# Editing a minibinder against a Sneathiella DUF2059 domain-containing protein

Target, the DUF2059 domain-containing protein from Sneathiella: MNFRYLSVLSMCLASSPLMAEELTDEKKAVIDTILTLTNAQKSAYEGIDQMSGQLTQMLKAVPQLKKPGLAEKVSDKFVLFAKSRMKKDRMLNEISYPIYHKYFTLEELKALRGFYQTPLGKKLGSANPAIVQESSVAAKAYFAGLQPEMQVIVTQVLQSEAE

Starting binder: SFFAHKILILFKILVIEVIIALLEAEIKKLKHSGHHGDKETKKEIKEVEELKEAFEEKAEELAEELEEQ

Predicted structure:
């Protein structure tokens, strides 16, 4: 009984040399450089900007915002507020540190940084915001095209339950 | 791609939560000013409550989508 508990604890302590790598200021600096090279902030900001019309439509449903122009004004201020706070708080950097630390060693991140510094890597990094946005648009279009087949699936399930 | 999609879902949920708070404030305002049992006010309260419930459902749907990704 206690053997199993002690075995688990010992394995966590003894088998942690690779998991003992610390999240150093050096590792954070390499992560910061990768985020810059991949244009992570531009990608996030463009995504938020593209939501502005959808936010406006949701806000127009609010009785307090029925006056023409108010929902648009609130939406614009929400977008500006979000971008300002993400920049001020270094949100992308701060949330990326534990995530990148979990999946990569320092040496792997240095190699990744090195790739993004090559001519091909710079091209990929600068294109990244556009690739992300175009992929999202294409994915939405693909799933919308599946809707008729999904309706048939519902009909078939309903027929199966009635039989 | 990076977690940009999840950031957009989180921002949308945040805006919906603000909308829900605004609708709650409107309901409280209508109940206070229309406490005399005015039929028009009671209809307006029901309409705003139904709208609030719709946004609550949308927020839950987005939250489920966020956790599944």
């Amino acid at each position: 009984m206690n053997f199993r508990y002690l075995s688990v604890l010992s394995m966590c302590l003894a088998s942690s040399p690779l998991m003992a790598e610390e999240l150093t200021d050096e590792k954070k600096a390499v992560i910061d450089t990768i985020l810059t090279l991949t244009n992570a902030q531009k990608s996030a900001y463009e995504g938020i900007d593209q939501m502005s019309g959808q936010l406006t439509q949701m806000l127009k449903a609010v009785p307090q915002l029925k006056k023409p122009g108010l929902a648009e004004k609130v939406s614009d201020k929400f977008v500006l507020f979000a971008k300002s706070r993400m920049k001020k708080d270094r949100m992308l950097n701060e949330i990326s540190y534990p995530i990148y630390h979990k999946y990569f060693t320092l040496e792997e991140l240095k190699a990744l940084r090195g790739f993004y510094q090559t001519p091909l890597g710079k091209k990929l990094g600068s294109a990244n915001p556009a690739i992300v946005q175009e992929s999202s648009v294409a994915a939405k279009a693909y799933f919308a095209g599946l809707q008729p087949e999904m309706q048939v699936i519902v009909t078939q399930v309903l027929q199966s339950e009635a039989e | 791609s990076f977690f940009a999609h999840k950031i957009l879902i989180l921002f949308k949920i945040l805006v919906i939560e603000v909308i829900i708070a605004l609708l709650e404030a409107e309901i409280k305002k209508l109940k206070h000013s229309g406490h005399h049992g005015d039929k028009e006010t009671k209809k307006e309260i029901k309409e705003v409550e139904e709208l609030k419930e719709a946004f609550e459902e949308k927020a839950e749907e987005l939250a489920e989508e966020l956790e599944e990704q």

All structures and binding effects described here are computed predictions, not experimental measurements.

## Trial 1: valine 15 to glutamate, glutamate 26 to lysine

Both edits fall in the first helix of the starting binder, which serves as the parent. Val15 rests against target Leu55 and Phe78, and Glu26 against target Pro63 and Gln64. The pair is predicted to be severely damaging and is dropped. No reliable bound arrangement emerges, so new contacts cannot be described. Burying a carboxylate between leucine and phenylalanine is the likeliest cost, although Lys26 may contribute.

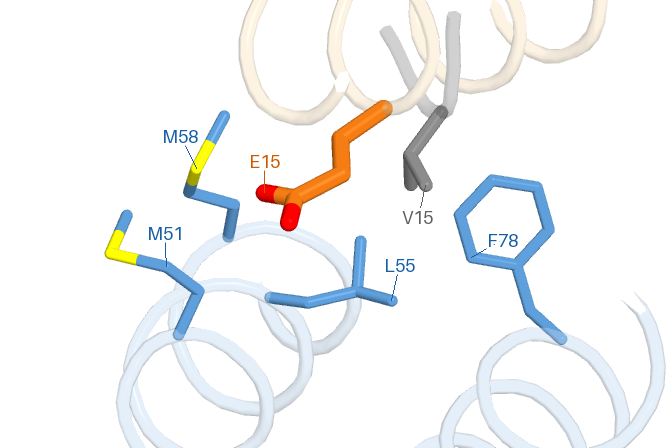
Binder valine 15 to glutamate beside target Met51, Leu55, Met58 and Phe78, with the old side chain gray, the new one orange and target residues blue. Only one of the repeated predictions is pictured each time, with dashes for its possible hydrogen bonds; the text goes by what most predictions agree on, which may be fewer bonds.

## Trial 2: alanine 4 to isoleucine, glutamate 26 to arginine

In the binder's first helix, Ala4 makes no lasting contact with the target, while Glu26 meets target Pro63 and Gln64. These edits are expected to help, and this design becomes the parent. Ile4 reaches target Ser43 and Ala44, Arg26 keeps only Gln64, and binder Phe3 loses target Leu92. Isoleucine plausibly covers surface that alanine is too short to reach, but the two edits cannot be credited separately.

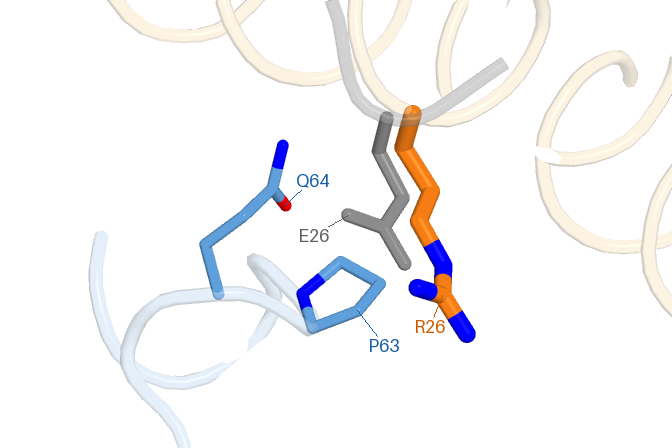
Binder glutamate 26 to arginine, with target Pro63 and Gln64.

## Trial 3: phenylalanine 3 to alanine, leucine 8 to phenylalanine, lysine 12 to serine

Along the binder's first helix, Phe3 touches target Ile95 and Ile99, and Leu8 covers target Gly47, Ile48 and Met51. Lys12 lies across target Met51 and Met58 and hydrogen-bonds to Gln54. The combination is predicted to be strongly deleterious, so the parent stays. Ala3 loses contact, Phe8 misses Ile48, and Ser12 only grazes Met51. Less nonpolar surface is probably buried at all three positions, and the hydrogen bond is gone.

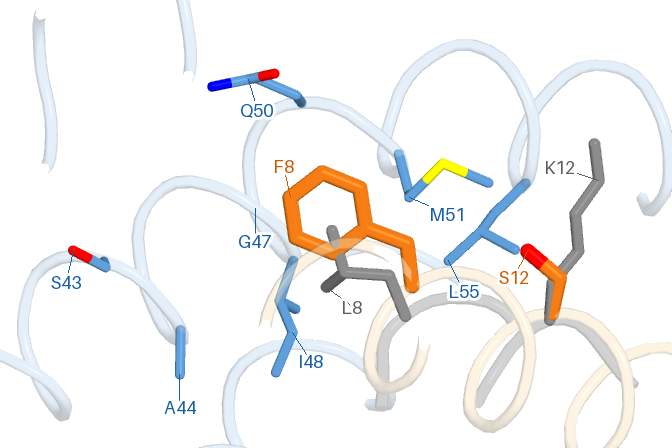
Binder leucine 8 to phenylalanine and lysine 12 to serine, with target residues including Gly47, Ile48 and Met51.

## Trial 4: phenylalanine 11 to tyrosine, arginine 26 to proline, lysine 58 to glutamate

Binder Phe11 sits among target Ile48, Met51, Leu55, Phe78 and Ala82. Arg26 touches target Gln64, and Lys58, on the second helix, touches target Met58. The edits are expected to hurt and are not kept. Tyr11 loses Met51 and Phe78, Pro26 retains Gln64, and Glu58 only brushes Met58. Binder Lys12 also shifts from target Met58 to Leu55. A hydroxyl may suit this greasy pocket poorly, and proline may strain the first helix.

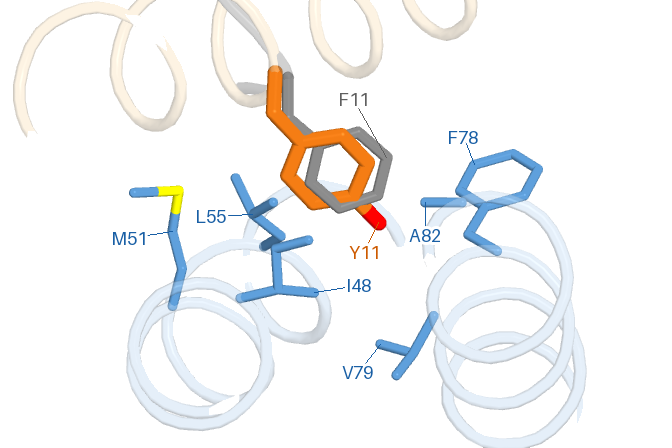
Binder phenylalanine 11 to tyrosine, with target Ile48, Met51, Leu55, Phe78, Val79 and Ala82.

## Trial 5: phenylalanine 3 to methionine, lysine 39 to proline, lysine 58 to methionine

Binder Phe3 leans on target Ile95 and Ile99. On the second helix, Lys39 has no regular partner and Lys58 meets target Met58. This set is predicted to be advantageous and becomes the new parent. Met3 keeps only Ile95, Pro39 stays clear of the target, and binder Met58 makes only slight contact with target Met58. The contacts do not explain the gain. Proline may suit the start of the second helix, but its effect is not isolated.

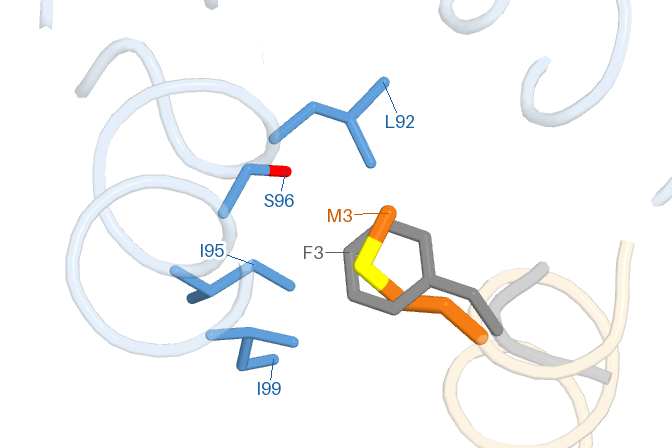
Binder phenylalanine 3 to methionine, with target Leu92, Ile95, Ser96 and Ile99.

## Trial 6: leucine 8 to methionine, leucine 22 to lysine, leucine 23 to valine

Binder Leu8 covers target Gly47, Ile48 and Met51. Further along the helix, Leu22 touches target Val62 and forms a backbone hydrogen bond with Gln64, while Leu23 meets target Val62 and Pro63. A heavily damaging effect is predicted, and the edits are discarded. Met8 misses Ile48, Lys22 keeps only the hydrogen bond, and Val23 just skims Pro63. Both leucine contacts with Val62 disappear, which probably loosens the hold on that target loop.

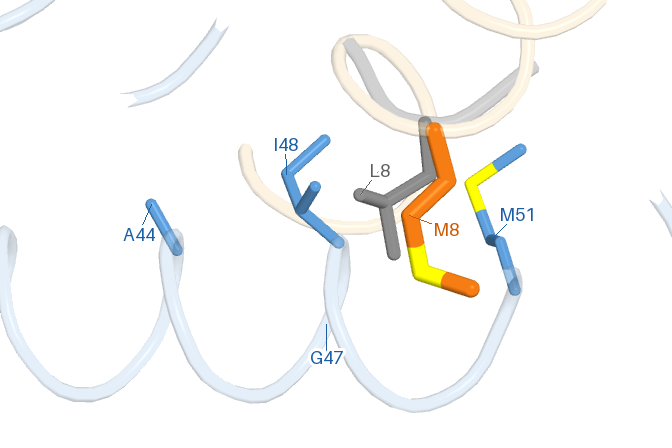
Binder leucine 8 to methionine, with target Ala44, Gly47, Ile48 and Met51.

## Trial 7: histidine 36 to arginine, aspartate 38 to serine, glutamate 67 to lysine

His36 and Asp38 lie in the binder's loop and Glu67 near the end of its second helix, none in sustained contact with the target. The edits are predicted to be neutral, and the parent is retained. The new residues find no partners either, so the added positive charge probably lies too far from the interface to matter.

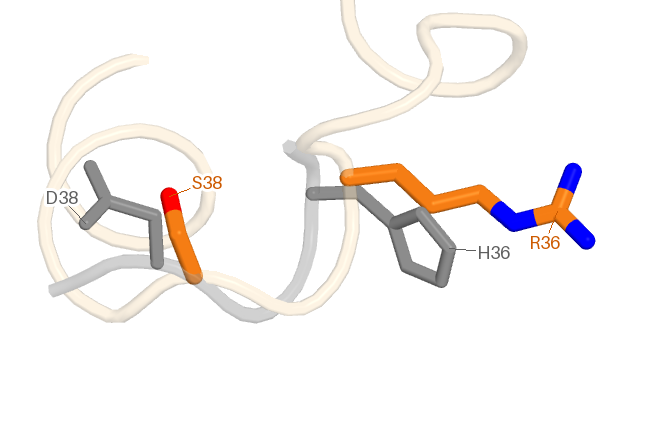
Binder histidine 36 to arginine and aspartate 38 to serine, with no target residue near enough to draw.

## Trial 8: leucine 8 to lysine, valine 15 to tryptophan, valine 48 to methionine

Binder Leu8 contacts target Gly47, Ile48 and Met51, and Val15 contacts target Leu55 and Phe78. Val48, on the second helix, grazes target Pro63. Together the edits are expected to hurt badly and are set aside.

Trp15 reaches target Leu55, Leu59, Ser75, Phe78 and Val79 and hydrogen-bonds to the Leu55 backbone. Met48 settles against Pro63, while binder Met3 and Leu14 gain target Leu92 and Phe78, respectively. However, Lys8 misses Ile48, and binder Lys12, Leu23 and Phe55 lose target Met58, Val62 and Ala61, respectively. The bulky indole may displace the binder while lysine brings charge to a nonpolar patch, so new contacts need not mean a better fit.

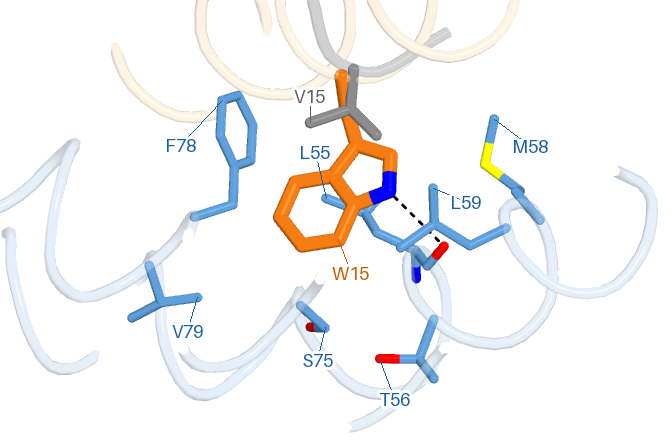
Binder valine 15 to tryptophan, with target residues including Leu55, Leu59, Ser75, Phe78 and Val79.

## Trial 9: glycine 34 to proline, histidine 36 to arginine

Gly34 and His36 belong to the binder's loop, and neither engages the target. Both edits together are predicted to be tolerated, without a gain, so the parent stands. Pro34 and Arg36 also stay off the interface, suggesting that this loop can accept a stiffer backbone and an added charge.

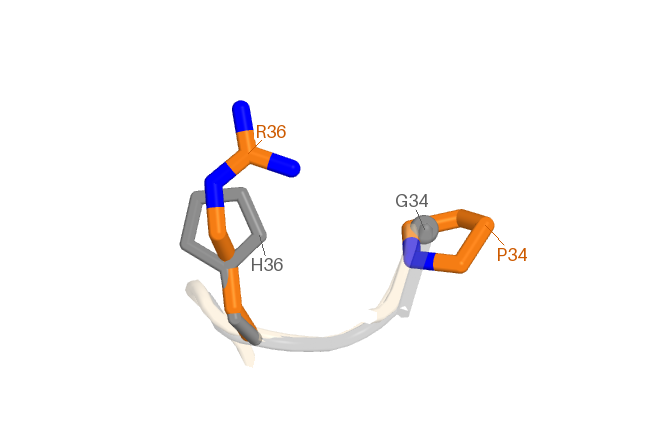
Binder glycine 34 to proline and histidine 36 to arginine, with no target residue in range.

## Trial 10: lysine 12 to leucine, glutamate 65 to alanine

Binder Lys12 spans target Met51 and Met58 and hydrogen-bonds to Gln54. Glu65, on the second helix, has no target partner. The prediction is deleterious, and the pair is dropped. Leu12 keeps both methionines but cannot form the hydrogen bond, and Ala65 remains out of contact. Lysine's polar tip therefore seems useful, though Ala65 could act indirectly.

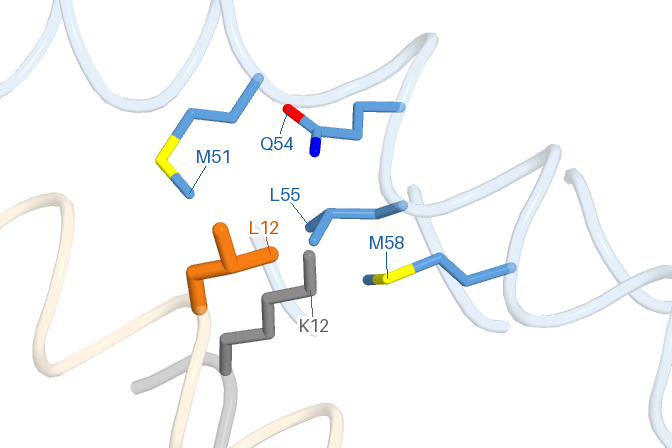
Binder lysine 12 to leucine, with target Met51, Gln54, Leu55 and Met58.

## Trial 11: valine 48 to phenylalanine, leucine 51 to glutamine

On the binder's second helix, Val48 brushes target Pro63 and Leu51 rests on target Ala61. These edits are predicted to be damaging and are not carried forward. Phe48 meets Pro63 more fully and binder Val15 gains target Met58, but Gln51 hardly reaches Ala61. Binder Leu22 loses its backbone hydrogen bond with target Gln64, and Leu23 loses target Val62. As with Met48 earlier, a larger side chain may nudge the target loop away from the first helix.

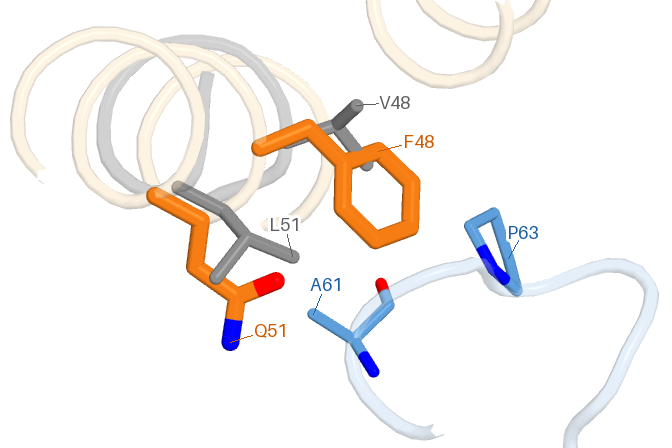
Binder leucine 51 to glutamine and valine 48 to phenylalanine, with target Ala61 and Pro63.

## Trial 12: methionine 3 to alanine, leucine 8 to methionine, phenylalanine 11 to methionine

Binder Met3 touches target Ile95, Leu8 covers target Gly47, Ile48 and Met51, and Phe11 fills the pocket lined by target Ile48, Met51, Leu55, Phe78 and Ala82. The trio is expected to hurt greatly, leaving the parent in place. Ala3 loses contact, Met8 again misses Ile48, and Met11 trades Leu55 for Val79. Binder Ile7 and Lys12 also lose target Ile95 and Met58, respectively. Staying hydrophobic appears insufficient, perhaps because flexible methionines reproduce neither leucine's branch nor phenylalanine's flat ring.

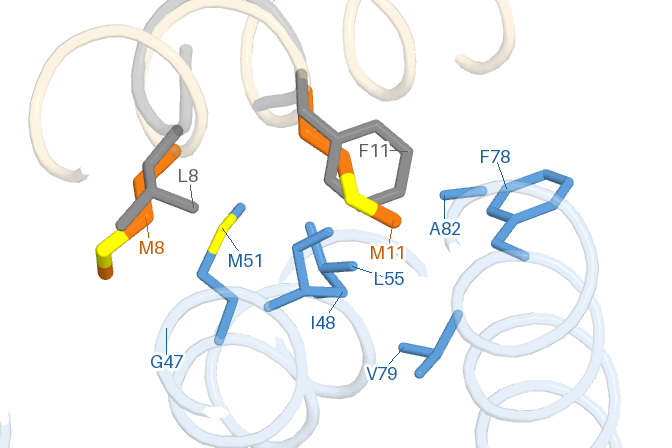
Binder phenylalanine 11 to methionine and leucine 8 to methionine, with target residues including Ile48, Met51, Leu55 and Phe78.

## Trial 13: alanine 59 to lysine, alanine 63 to glutamate, glutamate 67 to lysine

These positions lie late in the binder's second helix, and none holds a contact with the target. The predicted effect is neutral, so the parent is unchanged. The replacements make no contacts either and probably face solvent, where charged side chains are easily accommodated.

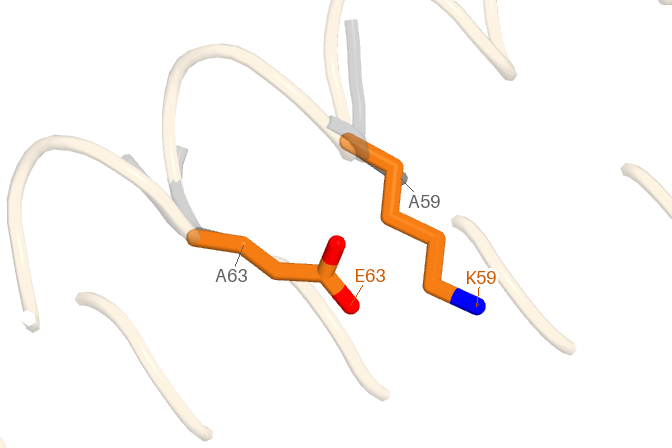
Binder alanine 59 to lysine and alanine 63 to glutamate, with no target residue close enough to show.

## Trial 14: lysine 12 to glutamate, leucine 22 to glutamate, glutamate 44 to aspartate

Binder Lys12 contacts target Met51 and Met58 and hydrogen-bonds to Gln54. Leu22 touches target Val62 and has its backbone hydrogen bond with Gln64, while Glu44, on the second helix, has no partner. The set is predicted to be highly deleterious and is discarded.

Glu12 keeps Met51 and the Gln54 bond but loses Met58. Glu22 keeps its contacts and adds another hydrogen bond to Gln64, Asp44 stays unengaged, and binder Leu23 loses Val62. The hydrogen bonds probably cannot repay the lost packing and the cost of carboxylates beside nonpolar residues.

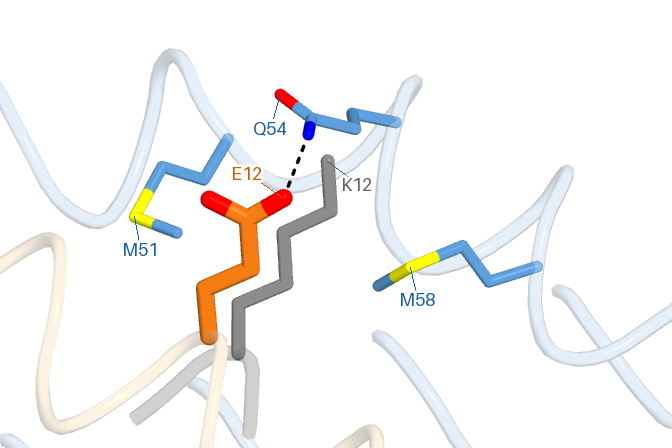
Binder lysine 12 to glutamate, with target Met51, Gln54 and Met58.

## Trial 15: phenylalanine 11 to histidine, leucine 23 to lysine

Binder Phe11 nestles among target Ile48, Met51, Leu55, Phe78 and Ala82, and Leu23 lies against target Val62 and Pro63. The pair is predicted to be very damaging and is dropped. The binder can no longer be placed with confidence. A polar ring in the pocket and a charge against the target loop plausibly weaken two separate hydrophobic anchors at once.

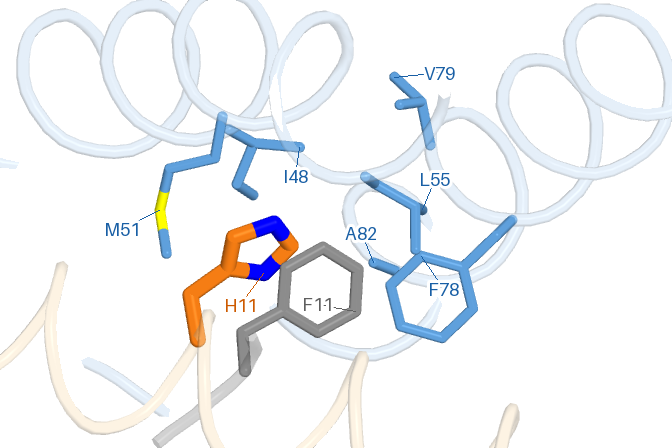
Binder phenylalanine 11 to histidine, with target Ile48, Met51, Leu55, Phe78, Val79 and Ala82.

## Trial 16: leucine 8 to isoleucine, lysine 12 to arginine

Binder Leu8 meets target Gly47, Ile48 and Met51, while Lys12 meets target Met51 and Met58 and hydrogen-bonds to Gln54. The edits are expected to hurt, so the parent stays. Ile8 loses Ile48, like the other replacements tried there, and Arg12 retains only Met51. Both swaps are chemically conservative, which suggests that shape matters here beyond hydrophobicity or charge.

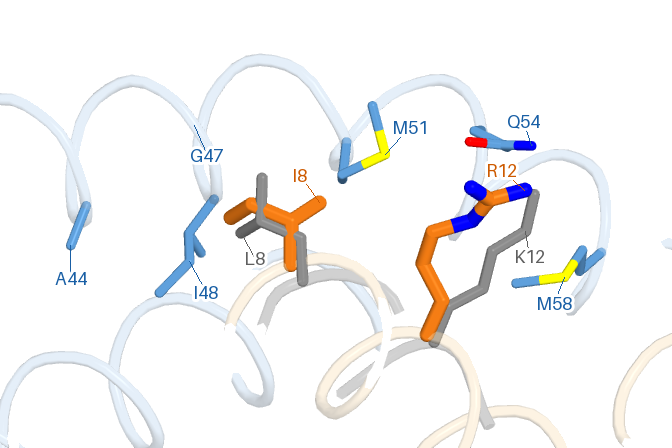
Binder leucine 8 to isoleucine and lysine 12 to arginine, with target residues including Ile48, Met51, Gln54 and Met58.

## Trial 17: methionine 3 to tyrosine, isoleucine 7 to tryptophan, phenylalanine 55 to isoleucine

Binder Met3 touches target Ile95, and Ile7 touches target Met91 and Ile95. From the second helix, Phe55 covers target Met58 and Ala61. A severely deleterious effect is predicted, and none of the edits is kept. The modelled complex is too uncertain to assign contacts. Two large rings may crowd the surface around Ile95, and the smaller Ile55 may cover Met58 less well.

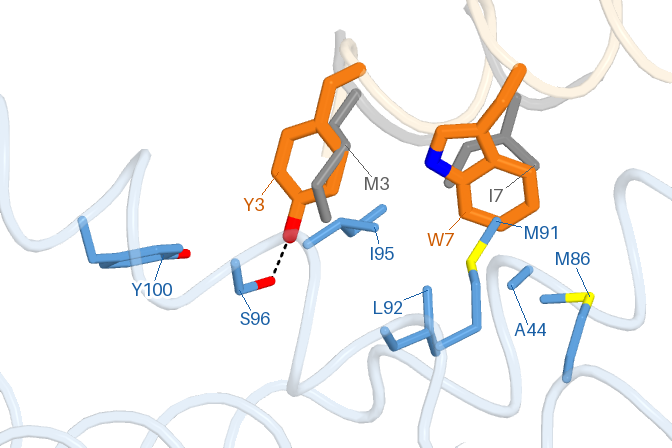
Binder isoleucine 7 to tryptophan and methionine 3 to tyrosine, with target residues including Met91, Leu92 and Ile95.

## Trial 18: isoleucine 19 to valine, glutamate 44 to arginine

Ile19, on the binder's first helix, bridges target Met58, Leu59 and Val62, while Glu44 has no lasting target contact. These edits are predicted to be damaging and are dropped. Val19 reaches only Val62, and Arg44 finds no partner. Removing a single carbon probably leaves a gap beside Met58 and Leu59, though the charge reversal is not tested alone.

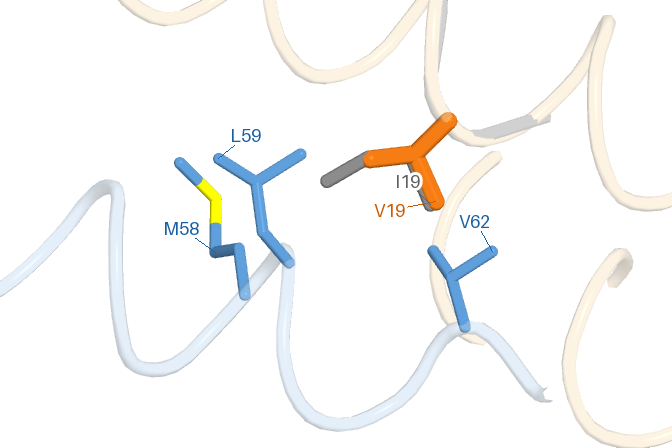
Binder isoleucine 19 to valine, with target Met58, Leu59 and Val62.

## The final design and what the target favors

The best design is the one from trial 5: SFMIHKILILFKILVIEVIIALLEARIKKLKHSGHHGDPETKKEIKEVEELKEAFEEMAEELAEELEEQ

It carries phenylalanine 3 to methionine, alanine 4 to isoleucine, glutamate 26 to arginine, lysine 39 to proline and lysine 58 to methionine. Together these are predicted to be strongly beneficial relative to the start, and the modelled interface is confident.

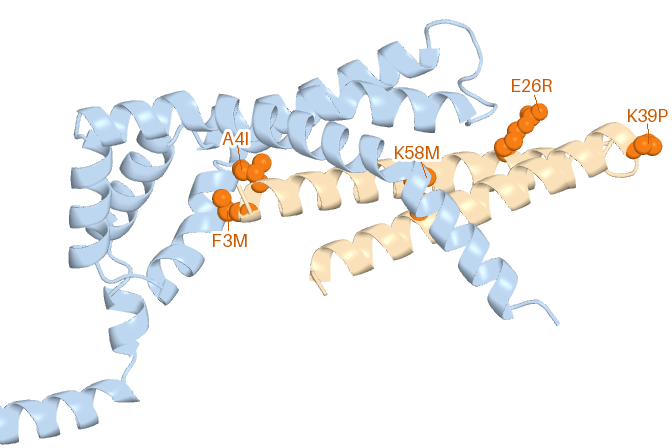
The whole final complex, with the target pale blue, the binder pale orange and side chains that differ from the start as orange spheres.

Every trial combines edits, so preferences at single positions are inferences. The predictions favor a largely nonpolar face on the binder's first helix. At its center, Phe11 fills the pocket around target Leu55 and Phe78, with compact Val15 alongside. Leu8 is the only residue tried at its position that reaches target Ile48. Lys12 alone combines contact with target Met51 and Met58 with a hydrogen bond to Gln54.

At one end, the predictions favor medium-sized hydrophobic side chains: binder Met3 and Ile7 against target Ile95, and Ile4 against target Ser43 and Ala44. At the other, binder Ile16 and Ile19 cover target Met58, while Leu22 and Leu23 hold the target loop from Val62 to Gln64. Binder Leu51 and Phe55 add nonpolar support at target Ala61 from the second helix.

The predictions argue against polar or charged groups at binder positions 8, 11, 15, 22, 23 and 51, shorter side chains at 12, 19 and 23, alanine at 3, and extra bulk at 7, 15 and 48. The binder's loop and the outer positions late in its second helix tolerate the changes tried, with no predicted gain.